Interviewer: The target is a bacterial NIPSNAP domain-containing protein: MIFEMRIYTIKIGQLNNYINHFETIGMPIISKYATLVGYWHTEIGELNQVIHIWSYHDLNERSQKRIELYKDSEWLTEFIPEAMNMLEKQESKILSAANFSPIK

The starting design is an antibody Fv, numbered sequentially along each chain: VH: QITLKESGPTLVKPTQTLTLTCSFSGFALSTDLESVGWIRQPPGKALEWLALIRYKDEKSHTTSLKTRLTISKDTSKNQVVLTMTNMDPVDTATYYCARFAQLMLDDFPAVDIWGQGTTVTVSS VL: ELVLTQPPSVSAAPGQKVTISCSGSSSSFLLYPISWYQQLPGTAPKLLIYDQLPANSGIPDRFSGSKSGTSATLGITGLQTGDEADYYCGTTSSSRDTWVFGGGTELTVL

Predicted structure:
């Protein structure tokens, strides 16, 4: 099991719009291809960020599922255009769980 | 329409400094999702990445030429400038300005838009 | 630092299939989205494939990308004389702040 931590910095004034767009449009689509572990936004610290973690069996599955996602017409036409316009920055990390982690 | 266009001298002498300007339109360097950089190709040879610059002025350069390269931007003019010192005949190449952009969420960029290139000859 | 290795040339007859390989020097190769670029004679390179997918809807279906282990492959089916070009693979380095290209592959259509 591997995990991907995604950190998006959202343009000023767009945080609530981004979360709503993901909840109503993005999540129903991407959940067919990926497993969400958790989804957060910052309260204190570096503002206007969403932080979300996804799981895959391995990097091969991640690669295959992302190809399927980016062939999904709703993802490309309904979610991506507006979502990309709200982003200022993206960061991503591939993680392995420590043996003591409750999620592994 | 997204375009990038290279301008600068087409002939320089050995030891001179080359300055190339990239003027782009149809996008701005306003987020970290895009960057602008330079790639060269000597006649009959492979592509070689030189440098890129990001919206918050973060810069990177190919290691072998790091001491000779300077990259800067003027966001008000949508321009990126490459300076290369101590030119040598082996630096004769076509120089491309290019945009590096993410095509998918949560992935690395690709070189999605290329300028036409400008050929620079380094000769006595 | 990641190094991308391509064969210097490949050739095939019109209508045939050809593949061009791009081999990585790092065990983390699967993390990198390998992009493929076509450079027709006398022109600037053009992005064809981004990580096993066509870069845009204008890319003909006969161009495909795949990736496995430490190797990526550009496939061209129904080969046409207009496909005669140099093909490059490229990606970011392990630090995500630099860029690298393969040495390029000259495709000849005989």
């Amino acid at each position: 099991m591997i995990f991907e931590m995604r950190i998006y910095t959202i343009k000023i004034g767009q945080l609530n719009n981004y979360i709503n767009h993901f909840e109503t449009i993005g999540m129903p689509i991407i959940s067919k291809y990926a497993t969400l572990v958790g989804y957060w936004h910052t309260e204190i610290g570096e503002l206007n960020q969403v932080i979300h973690i996804w799981s895959y069996h391995d990097l091969n599955e991640r690669s295959q599922k992302r190809i399927e996602l980016y062939k999904d017409s709703e993802w490309l036409t309904e979610f991506i255009p507006e979502a990309m316009n709200m982003l200022e920055k993206q960061e991503s990390k591939i993680l392995s769980a420590a043996n003591f982690s409750p999620i592994k | 329409q997204i375009t990038l266009k290279e301008s600068g001298p087409t002939l320089v002498k050995p030891t001179q400094t080359l300055t190339l300007t990239c003027s782009f339109s149809g996008f701005a360097l306003s987020t970290d999702l895009e960057s602008v950089g330079w790639i060269r190709q000597p006649p009959g040879k492979a592509l070689e990445w030189l440098a890129l610059i990001r919206y918050k002025d973060e810069k990177s350069h190919t290691t072998s030429l790091k001491t000779r390269l300077t990259i800067s931007k003027d966001t008000s003019k949508n321009q990126v400038v490459l300076t290369m010192t101590n030119m040598d005949p082996v630096d004769t190449a076509t120089y491309y300005c290019a945009r590096f952009a993410q095509l998918m969420l949560d992935d690395f960029p690709a070189v999605d838009i290329w300028g036409q290139g400008t050929t620079v000859t380094v000769s006595s | 630092e990641l190094v991308l290795t391509q064969p210097p040339s490949v050739s095939a007859a019109p209508g045939q299939k050809v593949t061009i390989s791009c081999s990585g020097s790092s065990s983390s190769f699967l993390l990198y989205p390998i992009s493929w670029y076509q450079q027709l004679p006398g022109t600037a390179p053009k992005l064809l494939i981004y990580d096993q997918l066509p870069a845009n809807s204008g890319i003909p279906d006969r161009f495909s990308g795949s990736k496995s282990g430490t190797s990526a492959t550009l496939g061209i089916t129904g080969l046409q004389t207009g496909d005669e070009a140099d093909y490059y693979c490229g990606t970011t380095s392990s630090s995500r702040d630099t860029w690298v290209f393969g040495g390029g592959t000259e495709l000849t259509v005989l």

How does it sit?

Designer: Every structure and binding verdict here is computed, not measured. I mark binder residues VH or VL; unmarked residues are the target's. In CDR-H3, VH Leu105 rests against helical Ile80 and Met84, while VH Asp106 reaches Arg6 and Tyr8. CDR-H1 follows the strand at Glu88, and VL lies along the helix from Leu59 to Lys71.

Interviewer: The first mutant combines VH p.Gln102Ile, p.Met104Gly and p.Asp107Ser. The originals respectively hydrogen-bond to Gln90, touch Tyr70 and form a salt bridge with Arg66. How does the interaction change?

Designer: It is predicted to diminish. VH Ile102 lies against Gln90, the VH Gly104 backbone bonds to it, and VH Ser107 only grazes Arg66 and Gln90. Losing three side-chain interactions together may explain the decline.

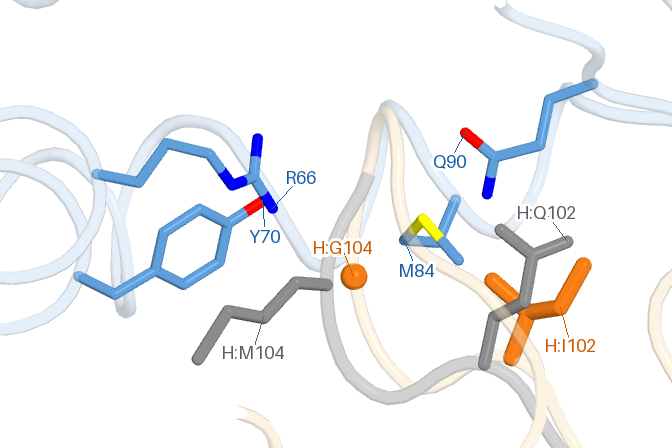
VH p.Met104Gly and p.Gln102Ile near Tyr70 and Gln90, with old side chains gray, new ones orange and target residues blue. Only one of the repeated predictions is pictured each time, with dashes for its possible hydrogen bonds; the discussion ignores those that don't recur across predictions.

Interviewer: VH Asp106 pairs with Arg6, VH Asp107 with Arg66, and VL Arg96 has no stable contact. Do VH p.Asp106Gly, VH p.Asp107Ser and VL p.Arg96Gly strengthen binding?

Designer: No, predicted binding stays about the same. Both salt bridges go, but the VH Gly106 backbone bonds to Tyr8, Arg62 and Gln90, and VH Leu105 gains Phe79 and Leu87, perhaps compensating.

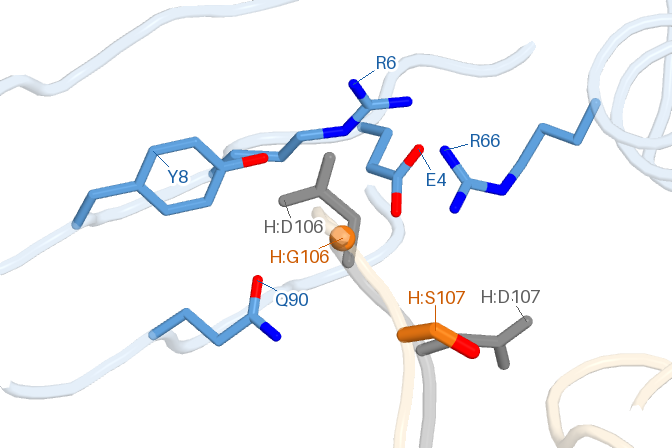
VH p.Asp106Gly and p.Asp107Ser with target Arg6, Tyr8, Arg66 and Gln90.

Interviewer: VH Lys56 just brushes Glu88. Does VH p.Lys56Met leave binding intact?

Designer: Yes, essentially untouched in the prediction. Methionine finds no lasting contact, suggesting a peripheral position. The starting design remains the incumbent, the best so far.

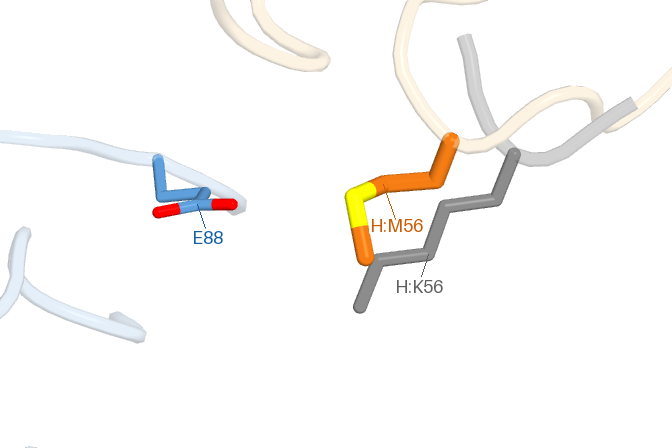
VH p.Lys56Met beside target Glu88.

Interviewer: VL Leu31 leans on Leu59. Would VL p.Leu31Tyr hurt how the binder sticks?

Designer: No, it's predicted to help, and this mutant becomes the incumbent. Tyrosine lies against Arg62 and Ile94 and hydrogen-bonds to Ser92, including its backbone. Its long, hydroxyl-tipped ring probably anchors VL to a strand leucine cannot reach.

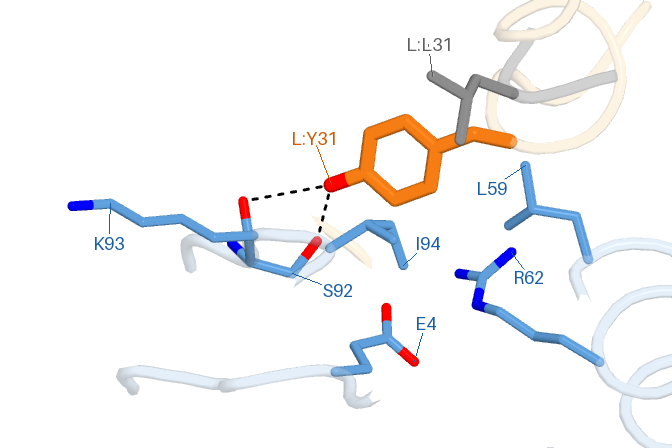
VL p.Leu31Tyr among target Leu59, Arg62, Ser92 and Ile94.

Interviewer: How does VL p.Tyr31Asn, replacing that ring at Arg62, Ser92 and Ile94, alter the interaction?

Designer: The modelled interaction is greatly diminished. Asparagine merely skims Leu59. Though it can form hydrogen bonds, it seems too short to reach Ser92.

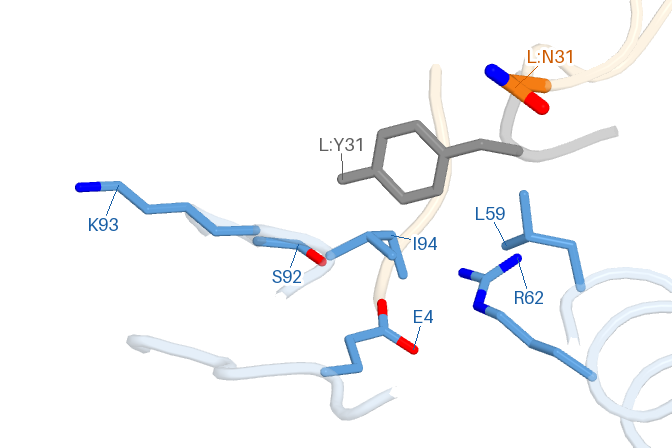
VL p.Tyr31Asn among target Leu59, Arg62, Ser92 and Ile94.

Interviewer: VH Asp32 bonds backbone to backbone with Glu88 and touches Lys89. Does VH p.Asp32Trp strengthen binding?

Designer: No, predicted binding gets weaker. Tryptophan covers Glu88, Lys89 and Gln90, but the backbone bond disappears, along with neighboring CDR-H1 packing. Its bulk probably displaces the loop.

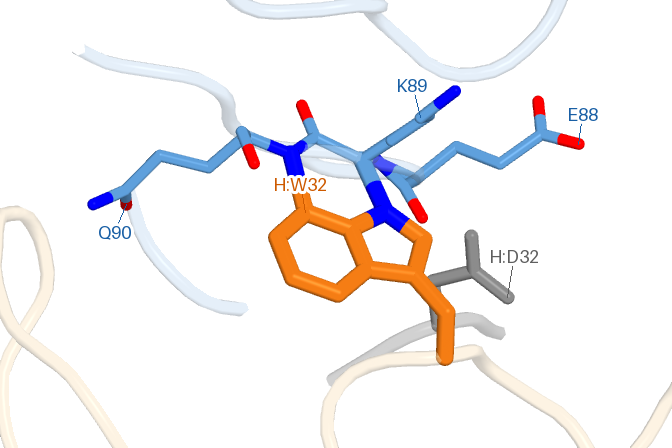
VH p.Asp32Trp beside target Glu88, Lys89 and Gln90.

Interviewer: In the incumbent, VH Asp106 engages Arg66 and Gln90, VL Leu30 touches Leu59 and Asn60, and VL Leu53 meets Tyr70 and Lys71. Do VH p.Asp106Glu, VL p.Leu30Gly and VL p.Leu53Gln leave binding intact?

Designer: No, they severely impair predicted binding. No reliable pose emerges, so contacts cannot explain it. Removing both leucines from the helix may matter, but no replacement is isolated.

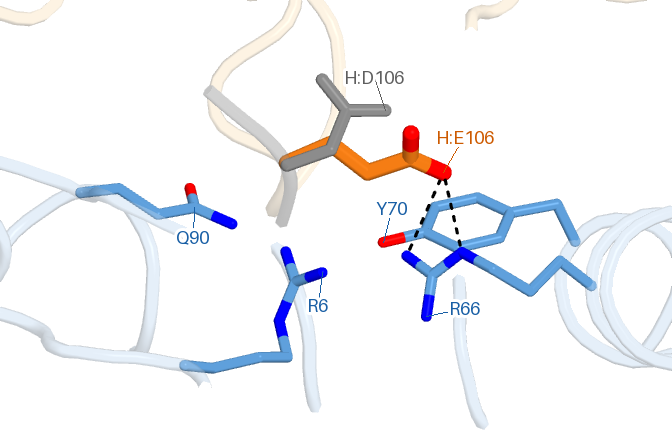
VH p.Asp106Glu with target Arg6, Arg66, Tyr70 and Gln90.

Interviewer: VH Asp32 sits at Glu88 and Lys89, while VL Pro33 lacks a regular partner. Would VH p.Asp32Thr with VL p.Pro33Thr hurt?

Designer: No real effect is predicted. VH Thr32 keeps the backbone bond and adds another to the Glu88 backbone, while VL Thr33 stays uninvolved. The strand apparently tolerates a small, uncharged neighbor.

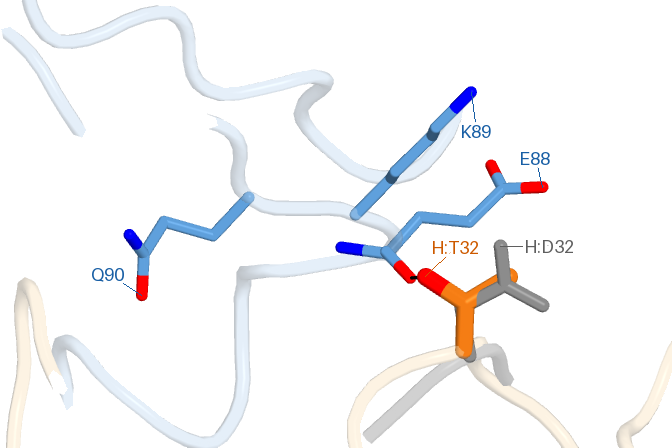
VH p.Asp32Thr beside target Glu88, Lys89 and Gln90.

Interviewer: VH Met104 touches Tyr70, and its backbone bonds to Gln90. How does VH p.Met104Lys alter the interaction?

Designer: It leaves the computed interaction about the same. The Gln90 bond goes, but lysine still meets Tyr70, its aliphatic stem plausibly standing in for methionine.

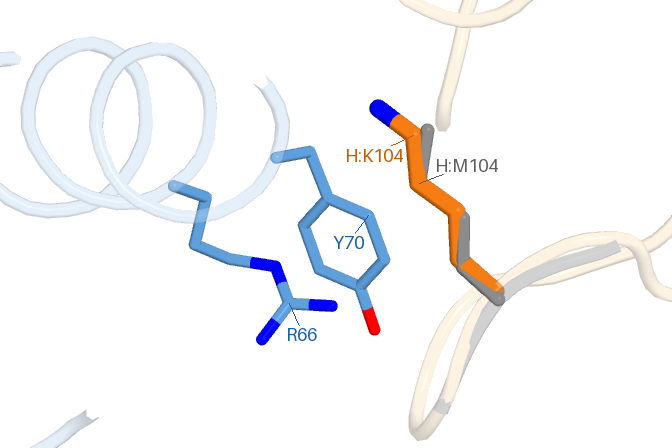
VH p.Met104Lys near target Arg66 and Tyr70.

Interviewer: VH Thr31 touches Glu88, VH Leu33 touches Leu87, and VH Leu105 fills a pocket including Tyr8, Phe79, Ile80 and Met84. Do VH p.Thr31Ser, p.Leu33Trp and p.Leu105Tyr strengthen binding?

Designer: No, expected binding stays about level. VH Tyr105 occupies the pocket and bonds to Tyr18, and VH Trp33 spans Leu87 and Gln90. However, VH Ser31 and VH Asp32 let go of Glu88, so gains and losses may cancel.

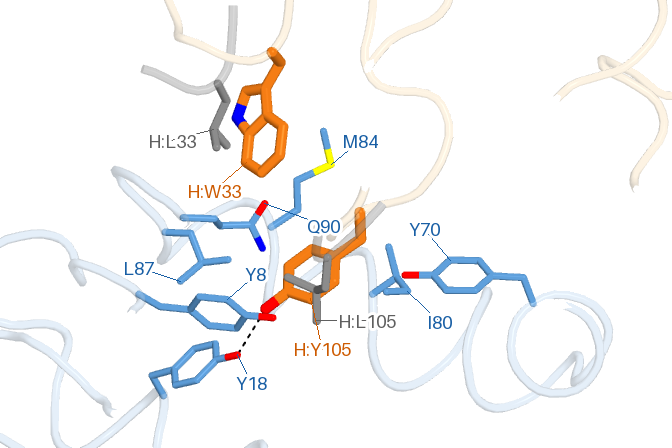
VH p.Leu105Tyr and p.Leu33Trp with target Tyr18, Ile80, Met84 and Leu87.

Interviewer: VL Gln52 bonds to Ser63 and rests on Ile67. Does VL p.Gln52Ser leave binding intact?

Designer: Yes, predicted binding hardly moves. Serine keeps only the Ile67 contact, suggesting the Ser63 bond contributes little. The incumbent still carries just VL p.Leu31Tyr.

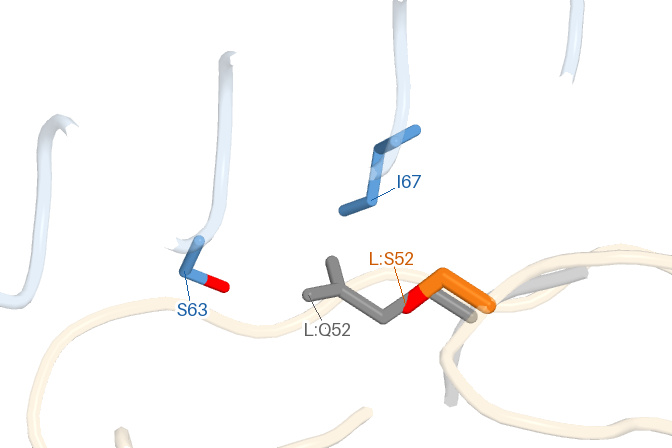
VL p.Gln52Ser beside target Ser63 and Ile67.

Interviewer: VH Asp32 contacts Glu88 and Lys89, and VH Asp106 contacts Arg66 and Gln90. Would VH p.Asp32Gly with p.Asp106Gly hurt?

Designer: No, the pair is expected to help, and both join the incumbent. VH Gly32 retains the Glu88 backbone bond, and the VH Gly106 backbone bonds to Tyr8 and Gln90. VH Tyr55 engages Glu88, while VH Asp107 takes over the Arg66 salt bridge. Glycine may let the loops settle, though neither replacement can be credited alone.

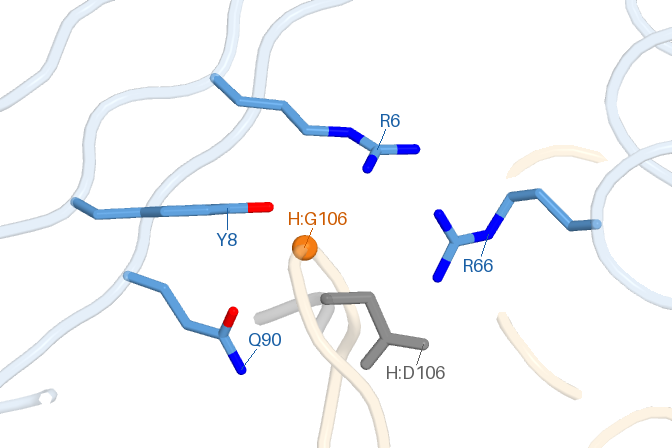
VH p.Asp106Gly with target Arg6, Tyr8, Arg66 and Gln90.

Interviewer: VH Thr31 meets Glu88, VH Gly106 bonds to Tyr8 and Gln90, and VL Tyr31 holds Arg62, Ser92 and Ile94. How do VH p.Thr31Phe, VH p.Gly106Gln and VL p.Tyr31Glu alter the interaction?

Designer: It is predicted to diminish sharply, with no dependable pose to interpret. Losing the tyrosine is a plausible cause, given the asparagine result, but the other replacements may contribute.

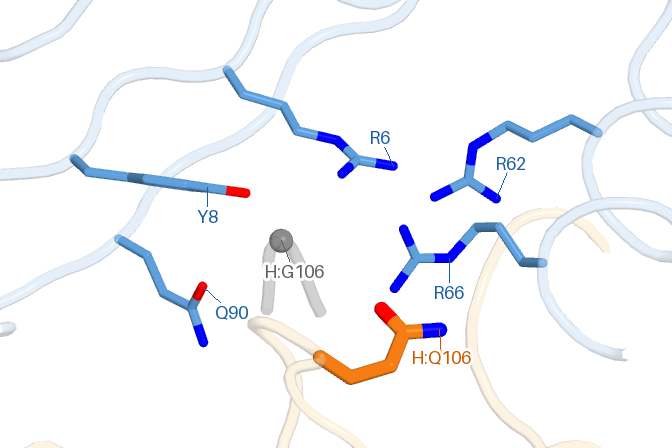
VH p.Gly106Gln, laid onto the earlier design's pose, with target Tyr8, Arg62 and Gln90.

Interviewer: VH Asp107 pairs with Arg66, while VH Ser30 and VL Ser28 make no consistent contact. Do VH p.Ser30Thr, VH p.Asp107Ser and VL p.Ser28Asn strengthen binding?

Designer: Yes, they strengthen predicted binding, and all three enter the incumbent. VH Ser107 only brushes Arg66 and Gln90, the other two remain unengaged, and the VH Gly106 backbone gains a bond to Arg62. These contacts don't clearly explain the gain, and earlier mutants containing VH Ser107 show none.

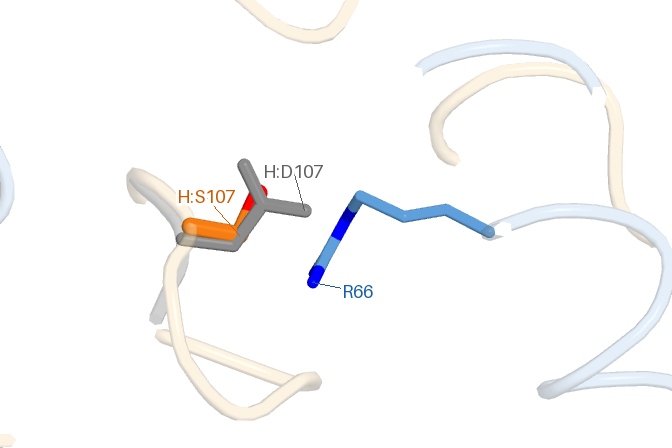
VH p.Asp107Ser beside target Arg66.

Interviewer: VH Tyr55 bonds to Glu88, VH Leu105 fills its pocket, and VL Leu30 touches Leu59 and Asn60. Would VH p.Tyr55Leu, VH p.Leu105Ile and VL p.Leu30Ile hurt?

Designer: Yes, they're predicted to hurt badly. VH Leu55 scarcely reaches Glu88, VH Ile105 trades Phe79 for Ala83 and Leu87, and VL Ile30 trades Asn60 for Ser63. VH Gly106 loses its Tyr8 and Arg62 bonds. The missing hydroxyl or a shifted CDR-H3 could be responsible; their effects aren't separated.

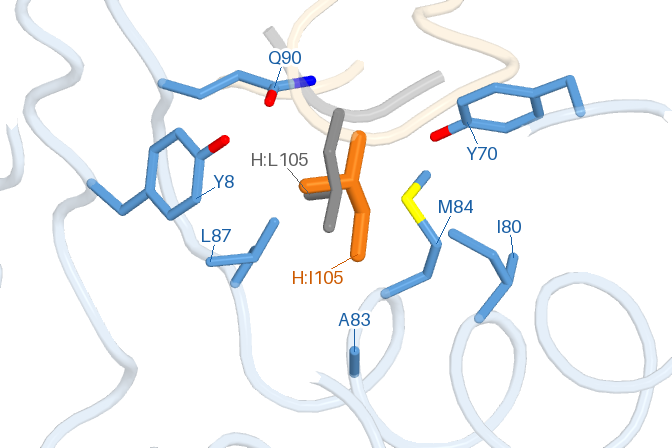
VH p.Leu105Ile among target Tyr8, Ile80, Ala83, Met84 and Leu87.

Interviewer: Which design is best overall?

Designer: The one carrying VH p.Ser30Thr, p.Asp32Gly, p.Asp106Gly and p.Asp107Ser with VL p.Ser28Asn and p.Leu31Tyr. It is predicted to bind far better than the start, through a confidently modelled interface. Its sequence is: VH: QITLKESGPTLVKPTQTLTLTCSFSGFALTTGLESVGWIRQPPGKALEWLALIRYKDEKSHTTSLKTRLTISKDTSKNQVVLTMTNMDPVDTATYYCARFAQLMLGSFPAVDIWGQGTTVTVSS VL: ELVLTQPPSVSAAPGQKVTISCSGSSSNFLYYPISWYQQLPGTAPKLLIYDQLPANSGIPDRFSGSKSGTSATLGITGLQTGDEADYYCGTTSSSRDTWVFGGGTELTVL

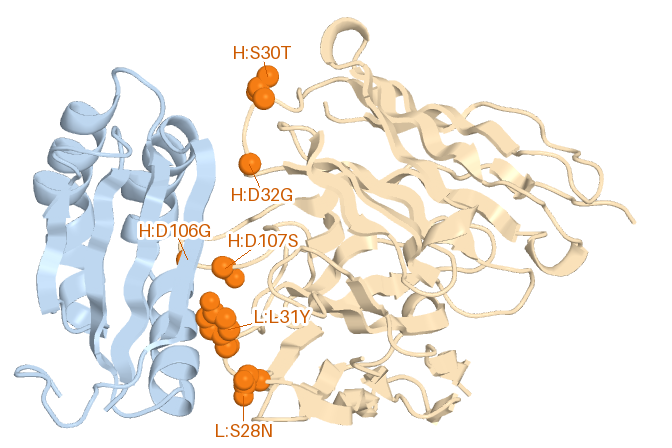
The whole final complex, target pale blue and binder pale orange, with side chains that differ from the start as orange spheres.

Interviewer: What does this target want from a binder?

Designer: The predictions most clearly favor tyrosine at VL 31, reaching Arg62, Ser92 and Ile94. They also favor a hydrophobic side chain at VH 105 among Tyr8, Phe79, Ile80 and Met84: leucine serves, and tyrosine is tolerated in combination. Glycines at VH 32 and 106, favored as a pair, offer backbone hydrogen bonds to Glu88 and to Tyr8, Arg62 and Gln90. VH Tyr55 at Glu88, VH Gln102 at Gln90, and VL Leu30 and VL Leu53 along the helix support them, while the CDR-H3 salt bridges appear dispensable.

The predictions argue against shortening VL 31, putting tryptophan's bulk at VH 32, or replacing several supporting residues at once.